# Substitutions in a nanobody against Regulator of sigma D

The target is the bacterial protein Regulator of sigma D: MLTKLEQTKQALAGKHKAIDDWLDARQALLVEYMRLAGLTPARTKQRCLPKQEELQHFCDRLVDYVSAGHFEIYHHVVTAFEQASGETLELAKRIYPHIRATTEFALEFNDKYSDADEAQLLLLDDDLNELGPVLEDRFKQEDRLVKALHVVEFLSAQQA

The starting nanobody, numbered sequentially along its chain: QVQLQESGGGLVQAGGSLRLSCAASGRGSRFLAMGWYRQAPGKEREFVATIIGTRLTDYADSVKGRFTISRDNAKNTVYLQMNSLKPEDTAVYYCAATNSKGFLDGDFSPENVDYWGQGTQVTVSS

Predicted starting complex, target first:
Amino acid sequence: MLTKLEQTKQALAGKHKAIDDWLDARQALLVEYMRLAGLTPARTKQRCLPKQEELQHFCDRLVDYVSAGHFEIYHHVVTAFEQASGETLELAKRIYPHIRATTEFALEFNDKYSDADEAQLLLLDDDLNELGPVLEDRFKQEDRLVKALHVVEFLSAQQA
Amino acid sequence: QVQLQESGGGLVQAGGSLRLSCAASGRGSRFLAMGWYRQAPGKEREFVATIIGTRLTDYADSVKGRFTISRDNAKNTVYLQMNSLKPEDTAVYYCAATNSKGFLDGDFSPENVDYWGQGTQVTVSS
Repeated sequence: MLTKLEQTKQALAGKHKAIDDWLDARQALLVEYMRLAGLTPARTKQRCLPKQEELQHFCDRLVDYVSAGHFEIYHHVVTAFEQASGETLELAKRIYPHIRATTEFALEFNDKYSDADEAQLLLLDDDLNELGPVLEDRFKQEDRLVKALHVVEFLSAQQA
Repeated sequence: QVQLQESGGGLVQAGGSLRLSCAASGRGSRFLAMGWYRQAPGKEREFVATIIGTRLTDYADSVKGRFTISRDNAKNTVYLQMNSLKPEDTAVYYCAATNSKGFLDGDFSPENVDYWGQGTQVTVSS
């Protein structure tokens, strides 16, 4: 009995750590996005373009963030919601297509910019301007899921 | 053109270790996921380990705790550290690379792999 309770607590702590690590990665991604967006002024000289390594690093963080959502986080959310209420599961069904569309956008950005040549770098400002709002919308949808997860977990703990 | 170059296979005694490497090169070679599969004689190719992006890993149950996949992002190279090797680990090991979104759903079926390496033999003697 005590062993089962400790196993449950360890599983819950693992989920919370994964969510915390994921949100930390989001913050780091945003910092790098802002640095790239601030480093791409009006193009009067090629010397203002980011280094290949800096852009590749941003693309790596972008892919890591969107994949962690799908691989680590959303599976926890779906599992909790299936055991809770139809309302939370219906919320997830409405949100996931939007999140997946933003994942596709992020992967297309990675395909273009992880190994970009000089001609592609001239398009970077426009694509960053398009990427920013896409990420912001994704974060809002993800926050709705995380808030709902906290409610579900709170109610489940009361039934223990 | 995308190329996957494996290395590190060989013969080792049971309980020993080997480290496999797979370098990806060519245009478009920074994939969503890379990984390792293996095929023993007379058996189907099976999933061993994957790394998604630069850090997210998953493993087949038969190798958890013994094998570790990792990536050197600068070299675009993935590694499989294989410890506590058993005769049952004897197989041809294939590097795999993919942009398939099935990997985001945890579907590591070989049909979701876009590119395969040529394979490297690992033989574990009793």

All structures and binding effects here are predictions from modelled interfaces, not measurements.

## T54V

Q: In the binder's CDR2, Thr54 rests against target Asp60 and Asp64, and hydrogen-bonds to Asp64 through both backbone and side chain. Is T54V predicted to bind more strongly than the starting design, our first reference?

A: No, far more weakly, so the reference stays. The model finds no reliable pose. Valine has threonine's shape but no hydroxyl, so the lost side-chain hydrogen bond is a likely cause.

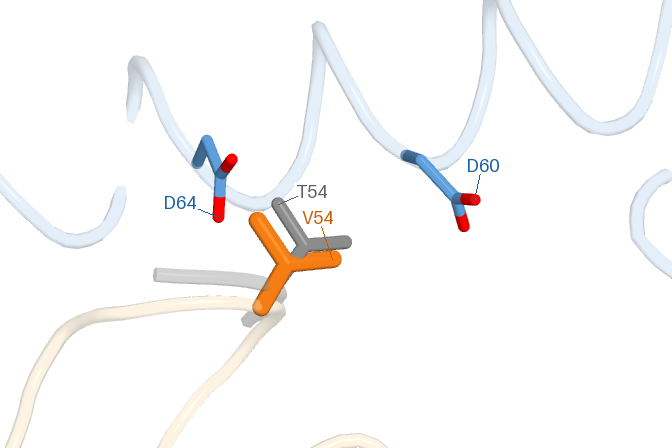
T54V beside target Asp60 and Asp64, with the old side chain gray, the new one orange and target residues blue. Only one of the repeated predictions is pictured each time, with dashes for its possible hydrogen bonds; the text counts only contacts that most of the models share.

## G102R+F108V

Q: In CDR3, Gly102 has no steady target contact, while Phe108 lies against target Phe71. Up, down or flat: predicted binding after G102R+F108V?

A: Far up, and this variant becomes the reference. Neither new residue steadily touches the target. Elsewhere, binder Arg30 gains a hydrogen bond to the target's Ser114 backbone, and binder Arg55 and Lys101 meet target Asp64 and Leu107 respectively, while binder Ile52 and Thr54 lose some packing. The loops may settle differently, but neither substitution can take sole credit.

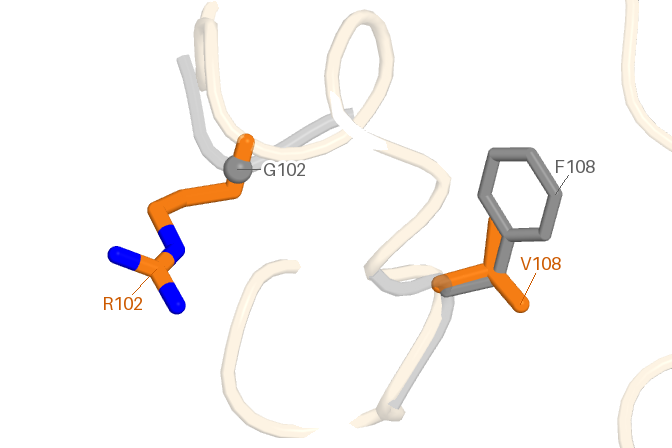
G102R+F108V, with the old binder laid onto the new pose and no target residue close enough to draw.

## R30S

Q: Arg30 in CDR1 forms a salt bridge with target Asp60, touches Gln56 and Ser114, and hydrogen-bonds to the Ser114 backbone. Could R30S cost the binder some of its predicted grip?

A: Yes, a great deal. No dependable pose emerges, probably because short, neutral serine can neither pair with the acid nor span these partners.

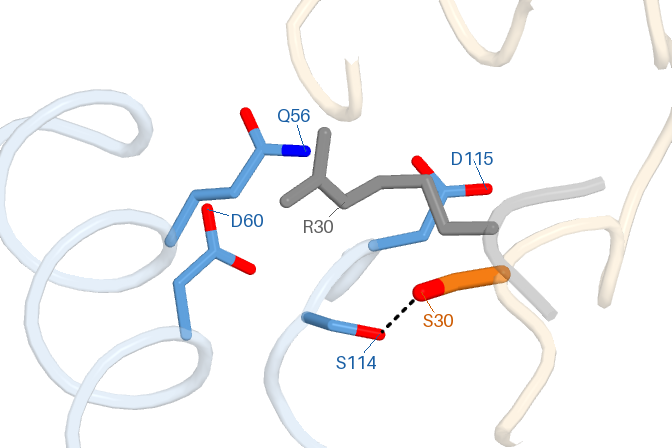
R30S with target Gln56, Asp60, Ser114 and Asp115.

## L56V+V108F

Q: Leu56 in CDR2 sits against target Ser67 and Phe71, while Val108 in CDR3 has no steady partner. Would L56V+V108F tighten or loosen the modelled grip?

A: Neither, likely, and the reference is kept. Val56 touches the same residues plus target Ala68, so a smaller hydrophobic group seems adequate. The restored Phe108 makes no lasting contact.

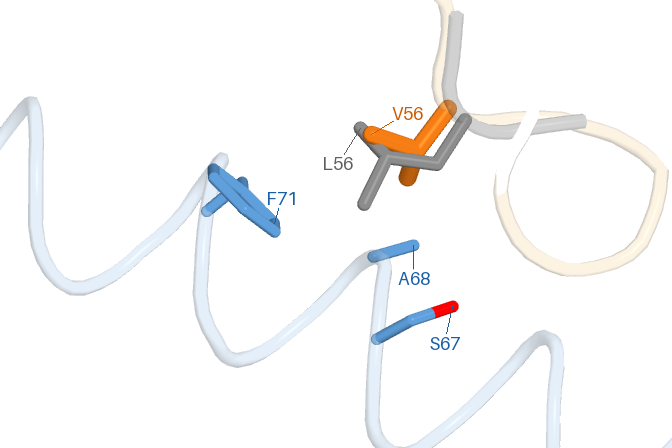
L56V with target Ser67, Ala68 and Phe71.

## R30Y+K101P

Q: Binder Arg30 links target Asp60 and Ser114, while Lys101 in CDR3 touches target Leu107 and pairs with Asp111. Is R30Y+K101P expected to bind worse than the reference?

A: Yes, far worse, and the model cannot place it with confidence. Neither new residue can form a salt bridge, and proline may also distort CDR3. Their shares of the loss cannot be separated.

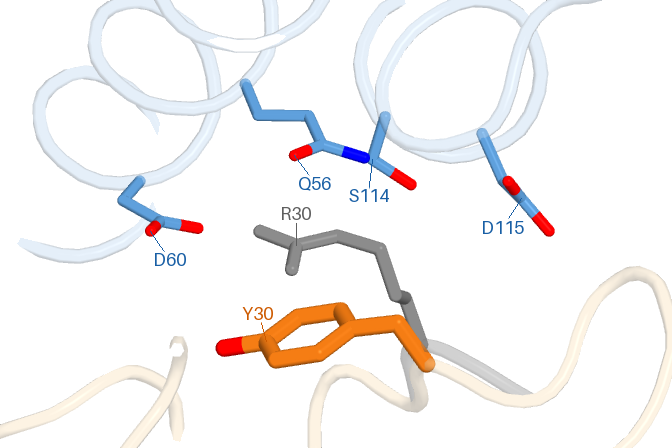
R30Y laid onto the earlier design's pose, with target Gln56, Asp60, Ser114 and Asp115.

## G26K+T54N

Q: Gly26 in CDR1 grazes target Asp115, and binder Thr54 hydrogen-bonds to target Asp64. Is G26K+T54N a stronger binder in the model?

A: No, it is weaker. Asn54 keeps the bonds to Asp64, and Lys26 finds no steady partner. CDR3 gains contacts with target His70 and Tyr96, but CDR1 loses polar links to Ser114, Asp115 and Asp117. That disturbance may explain the decline, though either substitution could be responsible.

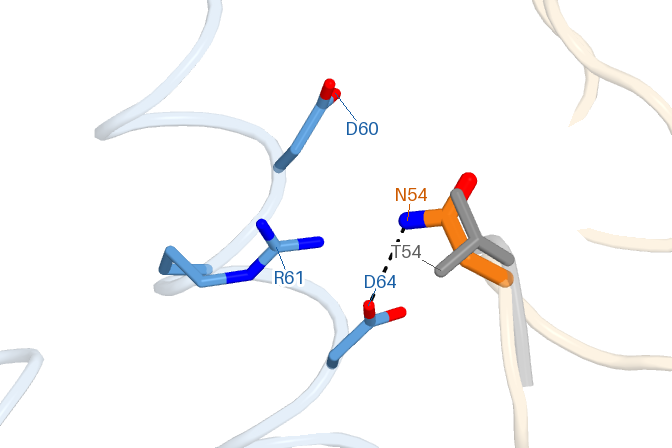
T54N with target Asp60, Arg61 and Asp64.

## R55M

Q: Arg55 in CDR2 leans on target Asp64. Does predicted binding go up, go down or stay flat after R55M?

A: It stays flat. Met55 leans on Asp64 too, which suggests that the contact does not depend on a positive charge.

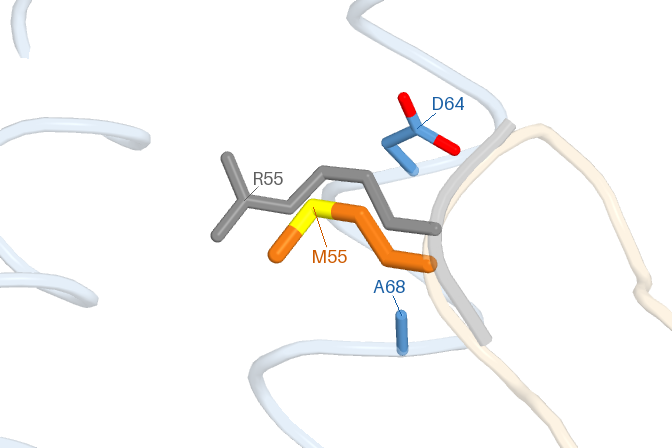
R55M with target Asp64 and Ala68.

## K101R

Q: Binder Lys101 lies against target Leu107 and forms a salt bridge with Asp111. Could K101R cost some of the grip?

A: No, the predicted grip tightens, and this variant becomes the reference. Arg101 keeps both contacts and adds a salt bridge to target Glu104, while binder Thr54 regains packing against Asp64. Arginine's broad guanidinium group probably lets it engage acids on either side of Leu107.

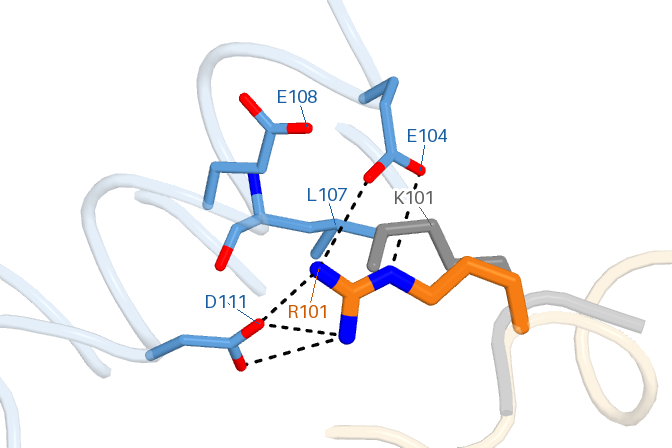
K101R with target Glu104, Leu107, Glu108 and Asp111.

## D105K

Q: Asp105 in CDR3 forms a salt bridge with target Arg100. Would reversing its charge with D105K tighten or loosen the predicted grip?

A: Likely neither. Lys105 has no steady partner, and binder Arg30 gains a hydrogen bond to target Ser114. The lost bridge may be worth little, as is common when water competes for the charges.

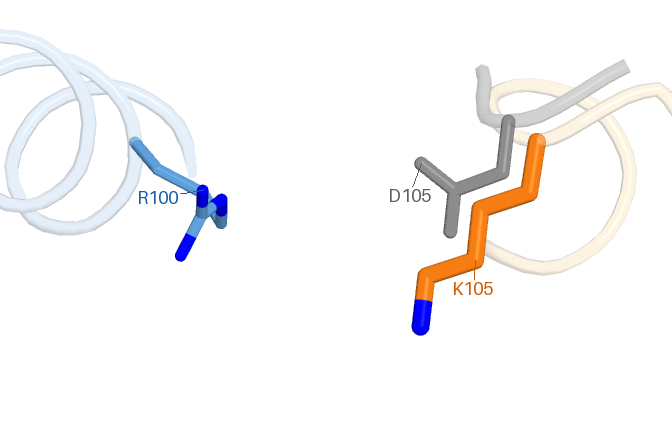
D105K with target Arg100.

## S29P

Q: Ser29 in CDR1 only brushes target Asp115. Is the binder predicted to be worse than the reference after S29P?

A: No, about the same. Pro29 meets target Asp111, and binder Arg27 gains a salt bridge to Asp115. Binder Arg30 trades some contacts for others, and framework Asn73 loses its hydrogen bond to target Asp60. Gains and losses appear to cancel.

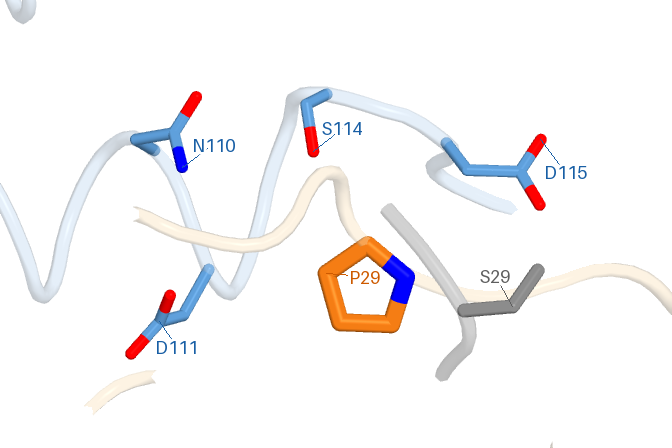
S29P with target Asn110, Asp111, Ser114 and Asp115, the old binder laid onto the new pose.

## L32K+R55S

Q: Leu32 in CDR1 rests on target Leu107, and binder Arg55 on target Asp64. Is L32K+R55S predicted to be a stronger binder?

A: No, a far weaker one, with no trustworthy pose. Placing a charge in a leucine-to-leucine contact is a plausible cause, although shortening residue 55 may also contribute.

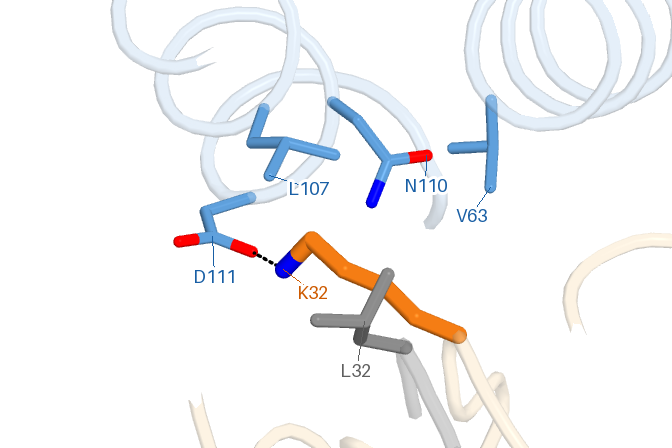
L32K with target Val63, Leu107, Asn110 and Asp111.

## R55Y+R101K

Q: Binder Arg55 touches target Asp64, while binder Arg101 spans target Glu104, Leu107 and Asp111. Up, down or flat: computed binding after R55Y+R101K?

A: Far down. Tyr55 still touches Asp64, and Lys101 still touches Leu107, but its salt bridges are gone. This fits the earlier preference for arginine at 101, though the bulky tyrosine may add to the loss.

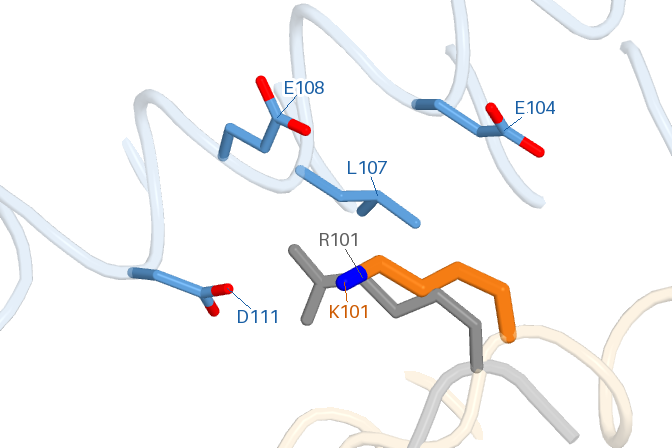
R101K with target Glu104, Leu107, Glu108 and Asp111.

## I52N

Q: Ile52 in CDR2 makes only glancing contact with target Asp64 and Ser67. Could I52N cost the binder some of its modelled grip?

A: Yes, the grip loosens greatly. Asn52 meets target Phe71 and the pose shifts. CDR1 gains some packing but loses hydrogen bonds to target Ser114 and Asp115. Isoleucine may support the binder's shape or orientation despite touching the target so little.

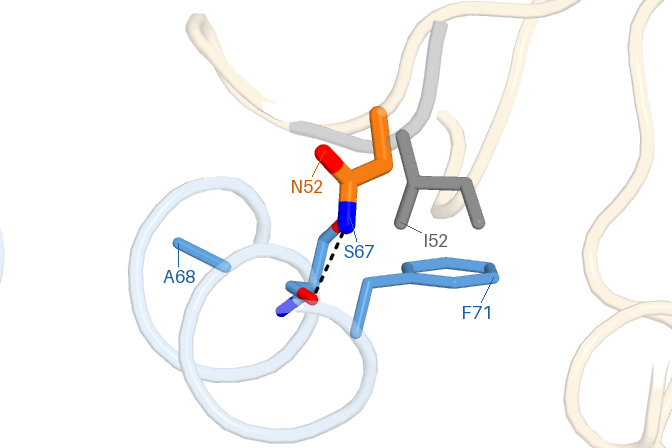
I52N with target Ser67, Ala68 and Phe71, the old binder laid onto the new pose.

## G53V

Q: Gly53 in CDR2 skims target Val63 and Asp64. Would G53V tighten or loosen the expected grip?

A: Loosen it. Val53 presses against target Asp60, Val63 and Asp64. Alongside some gains elsewhere, binder Thr54 loses packing against Asp64, and binder Leu104 against Ser67. Valine may crowd this spot or restrict a backbone that needs glycine's flexibility.

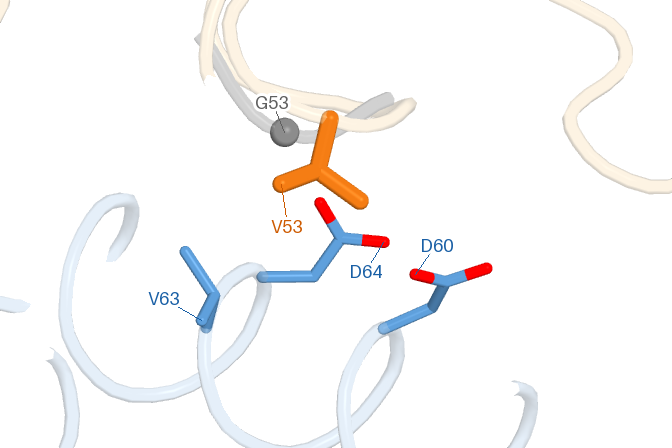
G53V with target Asp60, Val63 and Asp64.

## R102A

Q: Arg102 in CDR3 has no lasting contact with the target. Does R102A bind worse than the reference in the model?

A: No, about the same. Ala102 also lacks a partner, and binder Arg30 gains a hydrogen bond to target Ser114. Arginine itself seems unnecessary here, and the direct contacts at 102 and 108 leave the earlier gain unexplained.

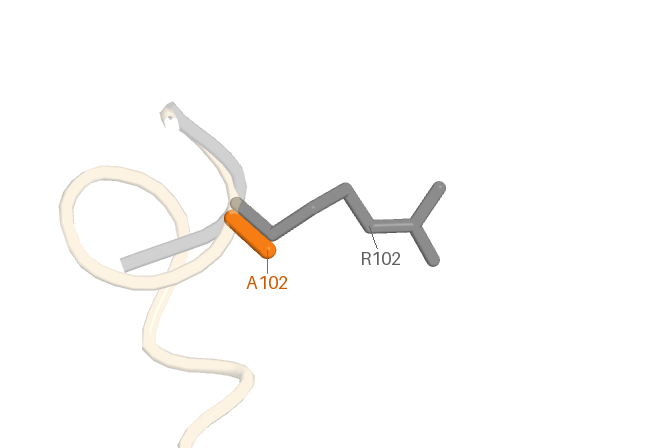
R102A, with no target residue close enough to draw.

## D105S

Q: Binder Asp105 pairs with target Arg100. Is the D105S variant predicted to bind more strongly?

A: No, about as well. Ser105 makes no steady contact, and binder Arg30 again gains a hydrogen bond to target Ser114. As with lysine, the salt bridge appears dispensable.

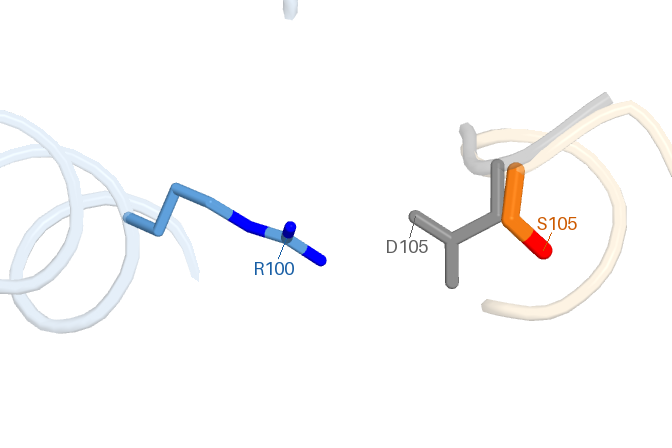
D105S with target Arg100.

## R101D

Q: Binder Arg101 lies over target Leu107 and pairs with Glu104 and Asp111. Up, down or flat: predicted binding after R101D?

A: Sharply down. Asp101 finds a salt bridge with target Arg100 but sits near the like charge of Glu104, and CDR1 loses hydrogen bonds to target Ser114 and Asp115. Repulsion and the lost bridges probably outweigh the new pairing.

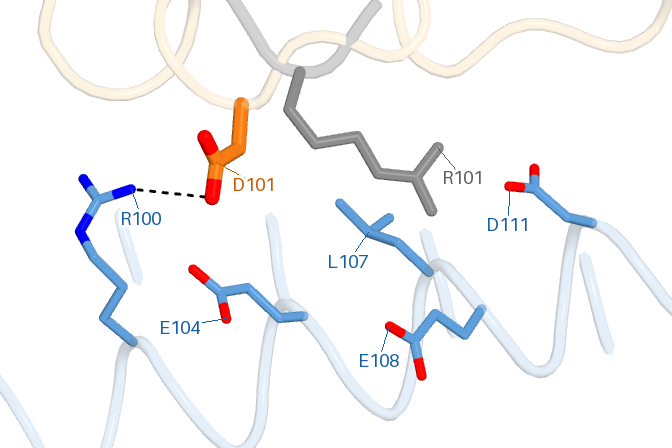
R101D with target Arg100, Glu104, Leu107, Glu108 and Asp111.

## K101R+G102R+F108V

The best design carries these three substitutions. It is predicted to bind far better than the start, with a moderately confident interface.

Its sequence: QVQLQESGGGLVQAGGSLRLSCAASGRGSRFLAMGWYRQAPGKEREFVATIIGTRLTDYADSVKGRFTISRDNAKNTVYLQMNSLKPEDTAVYYCAATNSRRFLDGDVSPENVDYWGQGTQVTVSS

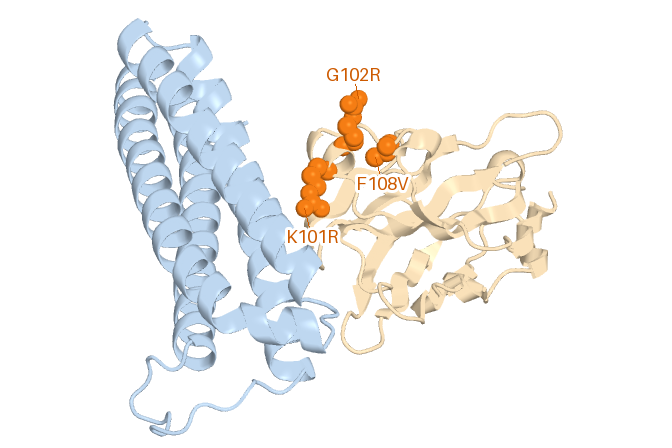
The whole final complex, with the target pale blue, the binder pale orange and side chains that differ from the start as orange spheres.

This target offers a largely acidic surface, and the predictions favor long, positive side chains at binder positions 30 and 101. Arg30 links target Asp60 and Ser114, while Arg101, preferred over lysine, reaches target Glu104 and Asp111. In CDR2 they favor hydrophobic Ile52, small Gly53, and Thr54 with its hydroxyl bonded to target Asp64. Binder Leu32, Leu56 and Leu104 supply nonpolar packing around target Leu107, Ala68 and Phe71, though no variant tests any of them alone.

The predictions also favor G102R+F108V as a pair, yet each position tolerates a later change, as does 105. Binder position 55 accepts methionine. They disfavor serine at 30, an acid at 101, asparagine at 52, and valine at 53 or 54. A charge at 32 is probably also best avoided.